# One Mutation at a Time Against a Se/S Carrier-Like Protein

The target is a putative Se/S carrier protein-like domain-containing protein from Bacillota.

Target sequence: MEYIATFFTHFGANQFCRTLKKINIKYRMMPVPRKLSSSCGTCVRFFSDDIEFSKNSDDIEGLYKIENDDYIAVFINE

Starting binder, a 74-residue minibinder and the first working design: GSLSKEELKRALKEEAEEFKRVLEKMGGKSEEAYRYFQFFKHAAQSDDEEELENYEESLEDGREVLERLRKELQ

Modelled complex:
């Protein structure tokens, strides 16, 4: 499945990329799409079968599943 | 590819300038050009090689976006 993660800070985005790299998940950094709102203008798009590792991240502001040009919130942190 | 830290930093700066030029030609009214300009401008400020490597595939995406936006200007 394809996901997009938004972040509170650019530092957080880079830390998440390090995590994805360690567990061999393909990812790419990109500007946050117009349909999403985020504290930081950088997001990470990735493919994974399991997202349990992401739920303990203090850096993620929102995690969204990508379906047919729509973004479905999995979780959003304050 | 396999770009050095300095090559990545230079490429990110150049990509930001390309988006800035396109944004100016569109009268400042392209939200997409603005978002990519800010994105690459920020990425180019990093001095950490590992962070810069996170943006390498983004450069390929940026080139495709620039091509599309330039066609819209024609």
């Amino acid at each position: 499945m394809e996901y997009i993660a938004t972040f509170f800070t650019h530092f957080g985005a880079n830390q998440f990329c390090r995590t994805l790299k360690k567990i061999n998940i393909k990812y790419r950094m990109m500007p946050v799409p117009r349909k999403l709102s985020s504290s930081c203008g950088t997001c990470v798009r990735f493919f994974s079968d399991d997202i349990e590792f992401s739920k303990n991240s203090d850096d993620i502001e929102g995690l969204y599943k990508i379906e047919n040009d729509d973004y479905i919130a999995v979780f959003i942190n304050e | 590819g396999s770009l050095s830290k300095e090559e990545l930093k230079r490429a990110l700066k150049e990509e930001a300038e390309e988006f800035k030029r396109v944004l100016e030609k569109m009268g400042g009214k392209s939200e997409e050009a603005y978002r990519y300009f800010q994105f690459f401008k920020h990425a180019a400020q990093s001095d950490d090689e590992e962070e810069l490597e996170n943006y390498e595939e983004s450069l390929e995406d940026g080139r495709e976006v620039l091509e599309r936006l330039r066609k819209e200007l024609q």

Structures and outcomes alike are computed, not measured: each mutation's effect is read from how a structure prediction model scores the interface.

## The R34 corner and the R18 patch

Suppose someone swapped in E31Y. Would that be an upgrade for binding?

No, a predicted downgrade, so the working design stays as it is. Position 31 sits on the binder's helix 2, where E31 packs against the target's R34 and forms a salt bridge with it. In the mutant, Y31 still packs on R34, adds contact with the target's P33 and hydrogen-bonds to the backbone of V32. Meanwhile the binder's R35 gives up its own hydrogen bond to that V32 backbone. The likely reason for the drop is charge: tyrosine has none to offer the positive R34, and the extra packing does not seem to make up for it.

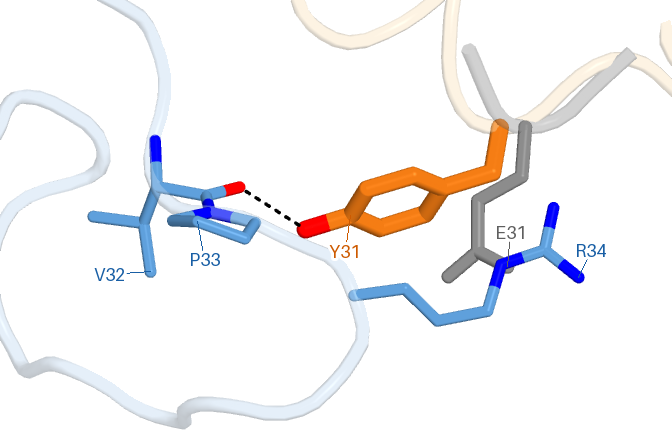
E31Y close up, with the old side chain in gray, the new one in orange and the target's V32, P33 and R34 in blue. Dashes in these pictures mark polar contacts in a single prediction; some don't hold up in repeat predictions, and the text doesn't count them.

Does the double mutation E50I and S58D make this binder a better binder?

No, a far worse one by prediction, and neither mutation is kept. Both positions lie on the binder's helix 3. In the working design, E50 packs on the target's R18 and forms a salt bridge with it, while the side chain of S58 hydrogen-bonds to the backbone of M29. The model cannot place the mutant reliably, so its new contacts are unknown. Isoleucine removes a negative charge that faces an arginine, and aspartate adds one beside a methionine. Either change could plausibly hurt, but the pair was tried together and the blame cannot be divided.

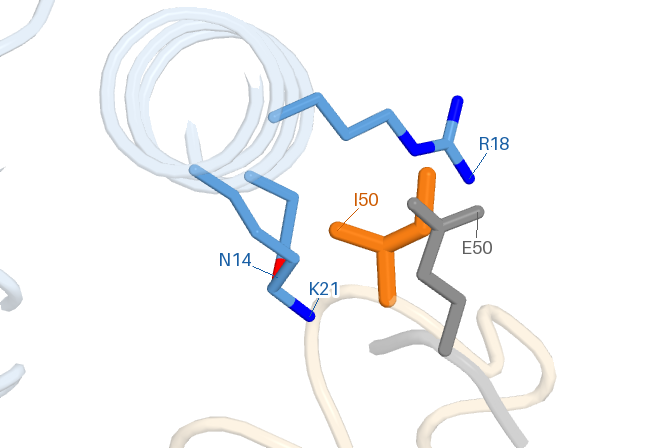
E50I, laid onto the earlier design's pose, with the target's N14, R18 and K21.

## Helix 1 and the M29 end of helix 3

Does V22A compromise binding relative to the working design?

No, it is predicted to match it, and the working design keeps V22. This residue belongs to the binder's helix 1 and has no steady contact with the target, either as valine or as alanine. The one recorded shift is elsewhere, where the binder's R35 now packs on the target's R34. Trimming a side chain that does not touch the target probably leaves the interface much as it was.

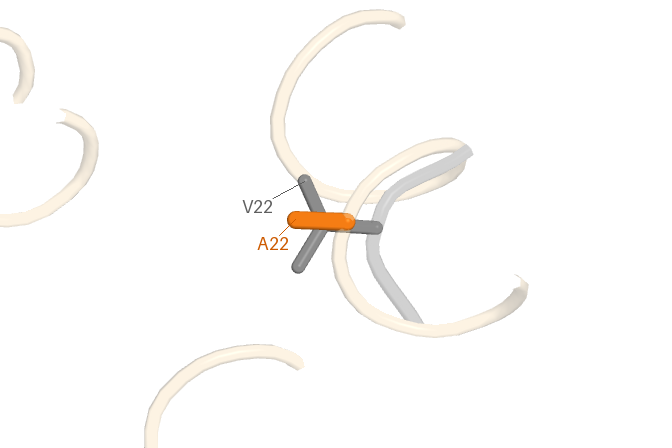
V22A close up, in a spot where no target residue is near enough to be drawn.

What happens to binding in the S58A variant?

It likely stays put, and S58 remains in the working design. Here the helix 3 position is changed on its own. Alanine has no polar group in its side chain, so the hydrogen bond to the backbone of the target's M29 disappears, leaving only a slight touch. Other contacts move both ways. The binder's R35 gains a hydrogen bond to the backbone of P33, and E50 gains a salt bridge with K21. Against that, E31 loses its salt bridge with R34, and N54 loses its hydrogen bond to N14 and its packing on C17. With gains and losses mixed, the S58 hydrogen bond does not look essential by itself.

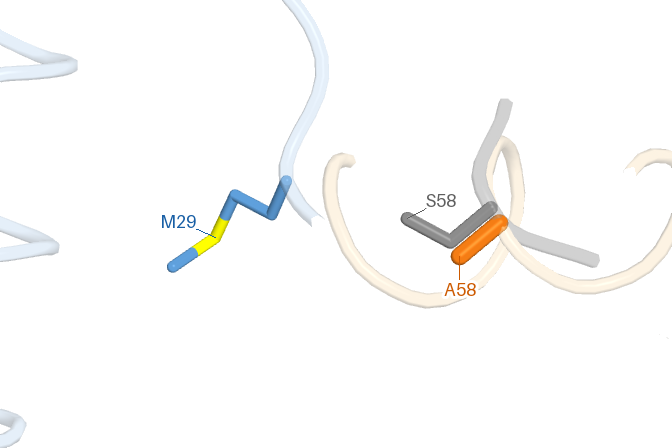
S58A close up, with the target's M29.

## Helix 2 beside P31 and R34

Gain, loss or no change from R35D?

Gain, by prediction, and the mutant becomes the new working design. R35 sits on the binder's helix 2, and its side chain hydrogen-bonds to the backbone of the target's V32. D35 gives up that bond, but it packs on P31 and forms a salt bridge with R34. The charge reversal offers a simple explanation: an arginine near the target's arginine meets a like charge, while an aspartate meets an opposite one. Since this is a single mutation, the predicted gain belongs to it alone.

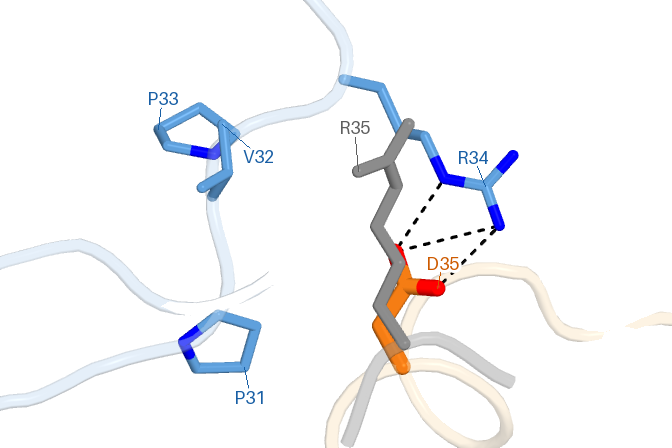
R35D close up, with the target's P31, V32, P33 and R34.

Any binding penalty from E31Q, Y34R, E57D and S58G together?

Yes, a large predicted penalty, and all four are dropped. On helix 2, E31 had both packed on and salt-bridged to the target's R34, whereas Q31 holds no steady contact. The neighboring Y34 had only a light touch on that same target residue, and its arginine replacement has no steady contact either. On helix 3, D57 brushes the target's Y27 and R28 much as E57 did, while G58 loses the serine's hydrogen bond to the backbone of M29. The binder's N54 also stops packing on Y27. Some contacts appear, with H42 hydrogen-bonding to H10, D48 salt-bridging R18 and Y55 hydrogen-bonding to N14, but they do not rescue the mutant. Less negative charge near the target's R34 is a reasonable suspect, though four mutations share the result.

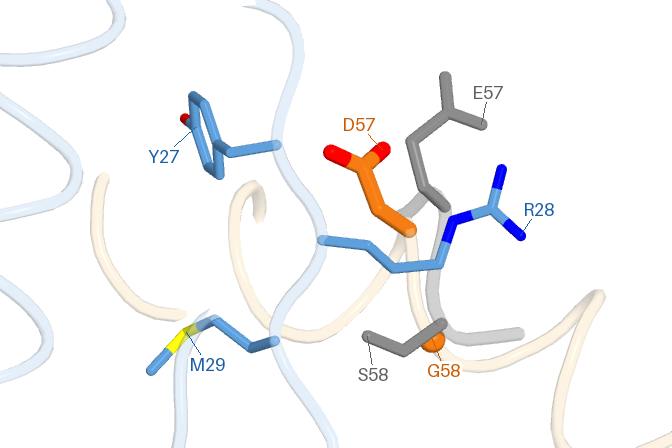
E57D and S58G close up, with the target's Y27, R28 and M29.

## The strand residues M29, M30 and P31

Suppose someone swapped in F39K. Would that be an upgrade for binding?

No, a severe downgrade is predicted, and F39 stays. This helix 2 residue packs on four target residues at once: M29, M30, P31 and T42. With lysine there, the model no longer gives a pose worth trusting, so no replacement contacts can be described. A charged side chain is a poor match for a largely hydrophobic surface, which probably accounts for the collapse. Because nothing else changes, the result points squarely at position 39.

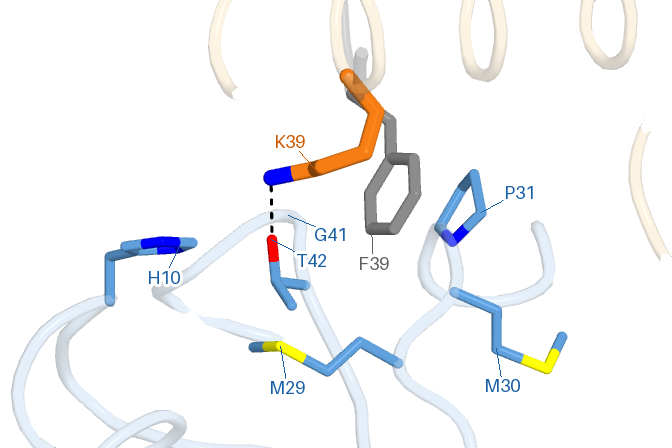
F39K close up, with the target's H10, M29, M30, P31, G41 and T42.

Does pairing Y36W with E51V make this binder a better binder?

Yes, it does by prediction, and both mutations are carried forward. On helix 2, Y36 packs on the target's P31, and W36 does the same. On helix 3, E51 packs on N14, and so does V51. Elsewhere, the binder's E53 loses a salt bridge with K21. The listed contacts therefore do not explain the gain. Tryptophan's larger aromatic surface against proline may contribute, but the two mutations arrive together and neither can claim the credit.

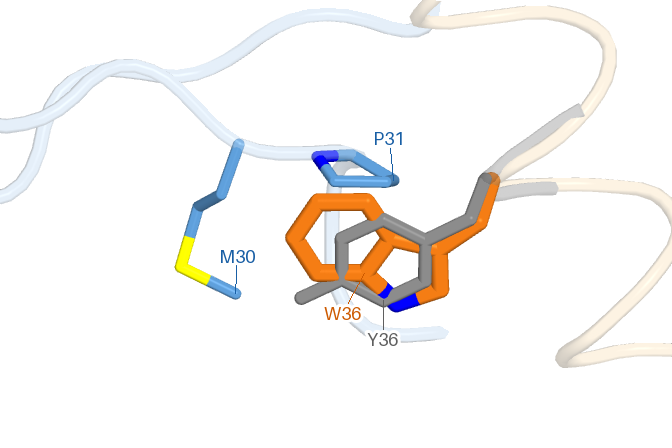
Y36W close up, with the target's M30 and P31.

## Helix 1 again, and the K21 side

Does E6K compromise binding relative to the working design?

No, it is predicted to match it, and E6 is retained. The position is on the binder's helix 1, without steady contact to the target before or after the change. Although the mutation swaps a negative charge for a positive one, the only contact that shifts is at E53 on helix 3, which regains its salt bridge with the target's K21. Distance from the interface is the likely reason so little happens.

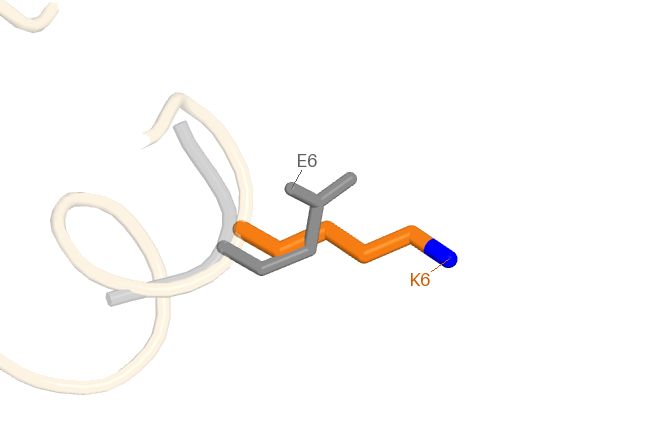
E6K close up, with no target residue near enough to be drawn.

What happens to binding in the variant with E50Y and E53I?

It likely stays put, and the working design is unchanged. Both residues are on helix 3. E50 packs on and salt-bridges the target's R18, while Y50 only grazes it. At position 53, glutamate and isoleucine alike make just a light contact with K21. Losing the salt bridge to R18 might be expected to cost something, yet no clear cost appears, and the contacts do not say why. One mutation could also be masking the other.

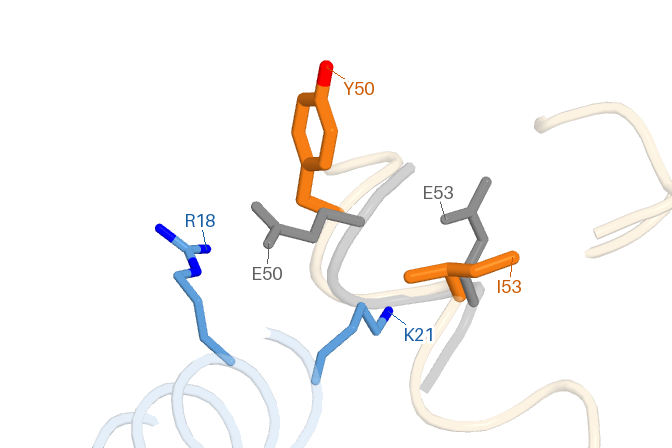
E50Y and E53I close up, with the target's R18 and K21.

## From R34 across to R28

Gain, loss or no change from D35M with E53Q?

Loss, by prediction, so D35 and E53 both stay. On helix 2, D35 forms a salt bridge with the target's R34. M35 swaps that for packing on P31 and V32. On helix 3, Q53 touches K21 as lightly as E53 did. The missing negative charge opposite R34 is the likelier cause, since it is the larger change in contacts, but E53Q cannot be ruled out as a contributor.

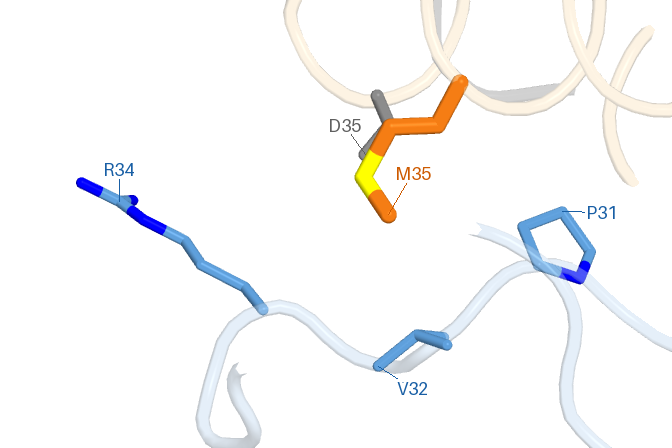
D35M close up, with the target's P31, V32 and R34.

Any binding penalty from Y55E and E57Q?

Yes, a heavy one is predicted, and neither mutation is kept. Both sit on helix 3. Y55 packs on the target's M29, whereas E55 only skims H10, N14 and M29. E57 holds a salt bridge with R28, while Q57 merely packs on it. The neighboring N54 loses its packing on C17 and M29, and a new contact between the binder's D35 and P31 does not offset this. Replacing an aromatic ring with a charged side chain beside methionine probably hurts, but the lost salt bridge may matter too.

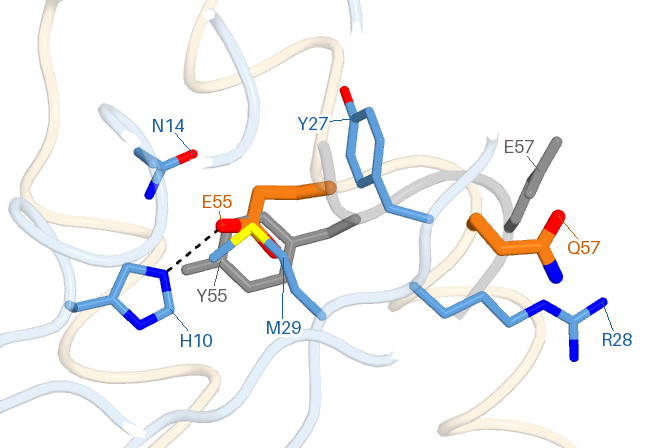
Y55E and E57Q close up, with the target's H10, N14, Y27, R28 and M29.

## The two ends of helix 2, and beyond

Suppose someone swapped in E31Y and H42I together. Would that be an upgrade for binding?

No, more of a wash by prediction, and the working design stands. At one end of helix 2, Y31 keeps packing on the target's R34 but loses the salt bridge E31 had. At the other, I42 packs on H10 just as H42 did. E31Y alone looked harmful in the starting design, when position 35 was still an arginine. The working design now has D35, which can supply a negative charge to R34, and that may soften the loss. H42I could also be compensating.

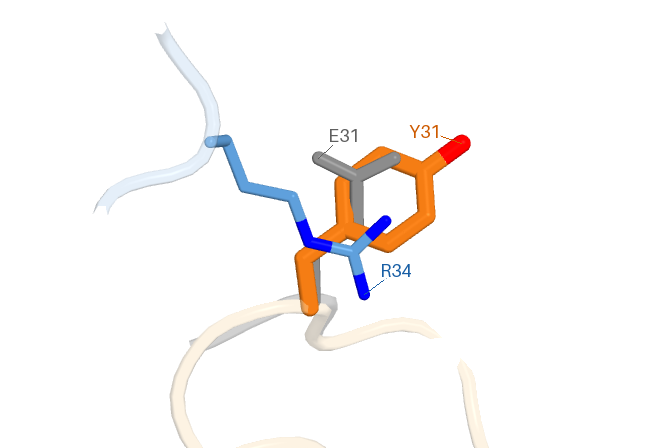
E31Y close up, with the target's R34.

Does the set A43G, E56V, E57D and E72M make this binder a better binder?

Yes, by prediction, and all four join the working design. A43 on helix 2 and E56 and E72 on helix 3 have no steady contact with the target, and their replacements have none either. At position 57, the side chain's salt bridge with R28 gives way to a hydrogen bond from the binder's backbone to R28. Elsewhere, W36 adds packing on M30 and D48 gains a salt bridge with R18. In return, N54 loses its hydrogen bond to N14 and its packing on C17, and D61 no longer packs on R28. These mixed changes do not settle where the gain comes from, and it belongs to the set as a whole.

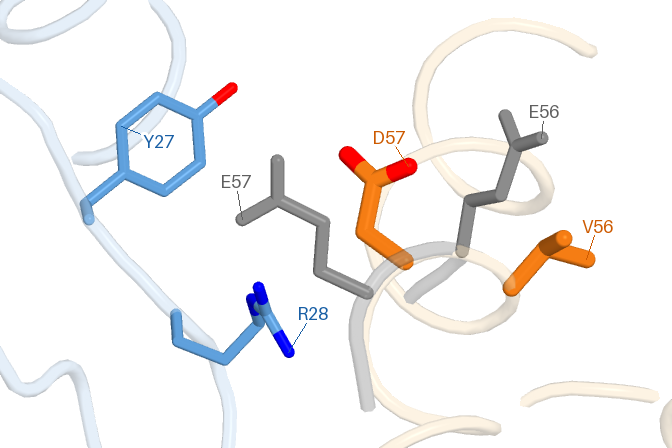
E57D and E56V close up, with the target's Y27 and R28.

## N14, R28 and back to R34

Does V51I with E60R compromise binding relative to the working design?

No, it is predicted to match it, and V51 and E60 remain. On helix 3, I51 packs on the target's N14 as V51 does, a swap between two similar greasy side chains. E60 makes only faint contact with R28, and R60 makes no steady contact at all. The binder's H42 loses its hydrogen bond to H10, with no clear cost overall. The small change in size at position 51 and the weak starting contact at 60 probably explain the flat result.

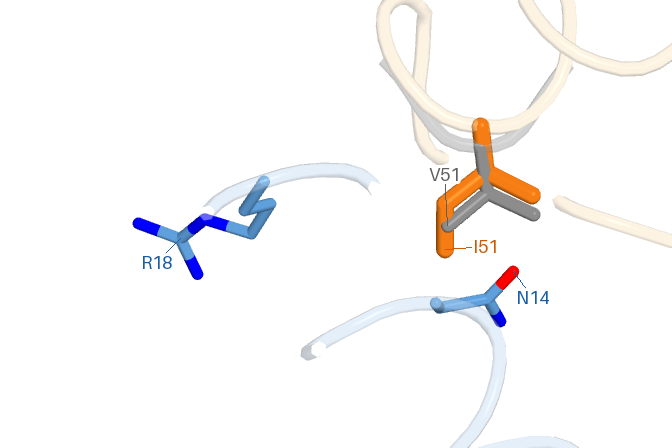
V51I close up, with the target's N14 and R18.

What happens to binding in the variant with E31V, W36L, E50H and D61S?

It likely goes down, and by a lot, so none of the four is kept. On helix 2, V31 still packs on the target's R34 but has no salt bridge, and L36 keeps W36's packing on P31 while losing M30. On helix 3, H50 only brushes R18 and K21 where E50 had a salt bridge with R18, and S61 loses D61's salt bridge with R28. F39 also stops packing on T42, though N54 regains contact with C17. Three salt bridges to target arginines vanish together, which likely weighs heavily, but the loss of the tryptophan cannot be separated from them.

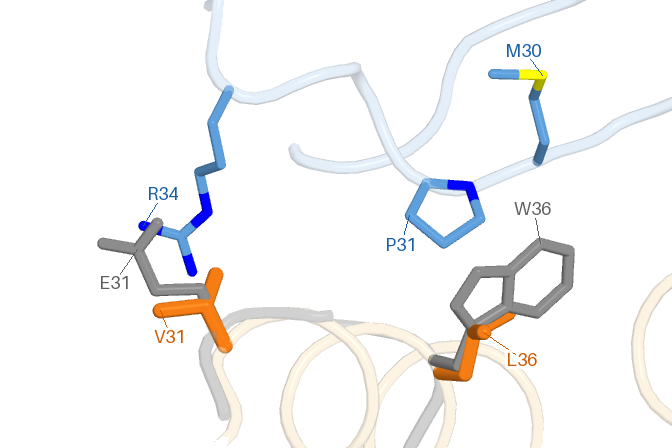
W36L and E31V close up, with the target's M30, P31 and R34.

Gain, loss or no change from E31H with E60K?

No change, by prediction, and the working design is left alone. H31 still packs on the target's R34 and trades the glutamate's salt bridge for a hydrogen bond. K60 loses E60's faint contact with R28. The retained polar contact at R34 may help explain why the mutant holds level, with D35 still nearby.

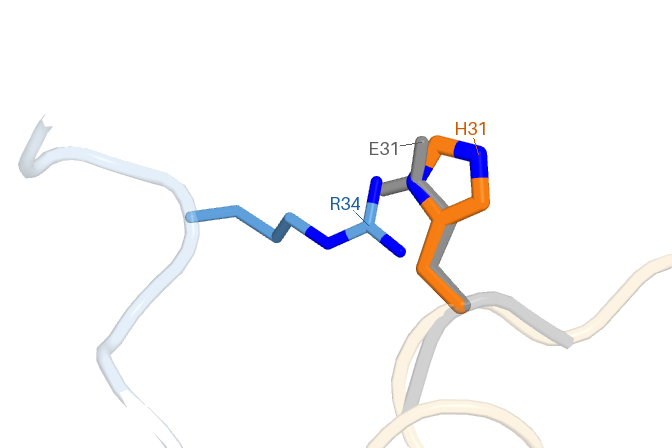
E31H close up, with the target's R34.

The final design is therefore the one that took on R35D, then Y36W with E51V, then A43G, E56V, E57D and E72M. It is predicted to be far better than the starting binder, with a confidently modelled interface.

Final binder sequence: GSLSKEELKRALKEEAEEFKRVLEKMGGKSEEAYDWFQFFKHGAQSDDEEVLENYVDSLEDGREVLERLRKMLQ

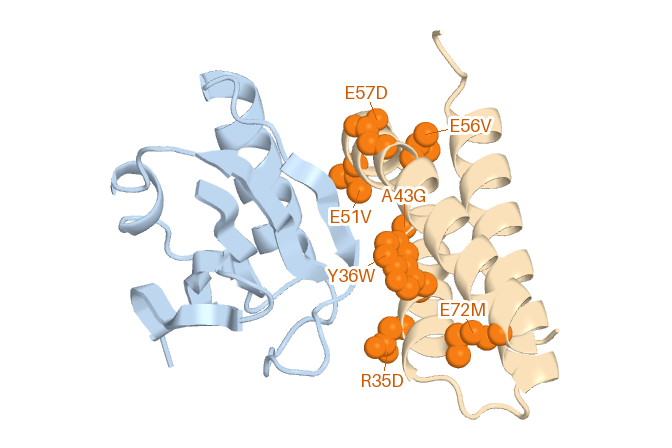
The whole final complex, with the target in pale blue, the binder in pale orange and the side chains that differ from the start as orange spheres.

## What this target wants from a binder

The predictions favor a greasy, aromatic center flanked by negative charge. The clearest position is 39, where phenylalanine spans the target's M29, M30, P31 and T42, and lysine alone undoes the modelled interface. Tryptophan at 36, against M30 and P31, and tyrosine at 55, against M29, fit the same picture, though their evidence comes from combined mutations.

Beside the target's R34, the predictions favor aspartate at binder position 35. It beats arginine in a clean comparison, and methionine looks worse, though with E53Q alongside. Position 31 is more forgiving: E31Y looks harmful beside R35, but tyrosine or histidine holds level in paired mutants once D35 is present.

Facing R18 and R28, acids at 50 and 61 make sensible partners, but the proof is thinner. E50Y, paired with E53I, costs nothing clear, while the other changes at 50 and the only one at 61 sit inside poorly ranked combinations. At 57, aspartate appears in both a losing set and a winning one, so its effect depends on its company or is small.

Some positions leave room. Valine and isoleucine both suit 51 beside N14, and alanine at 58 is tolerated despite a lost hydrogen bond. Helix 1 positions 6 and 22, away from the target, barely register. What the predictions advise against most firmly is a charged side chain in the hydrophobic center, followed by removing several negative partners of the target's arginines at once.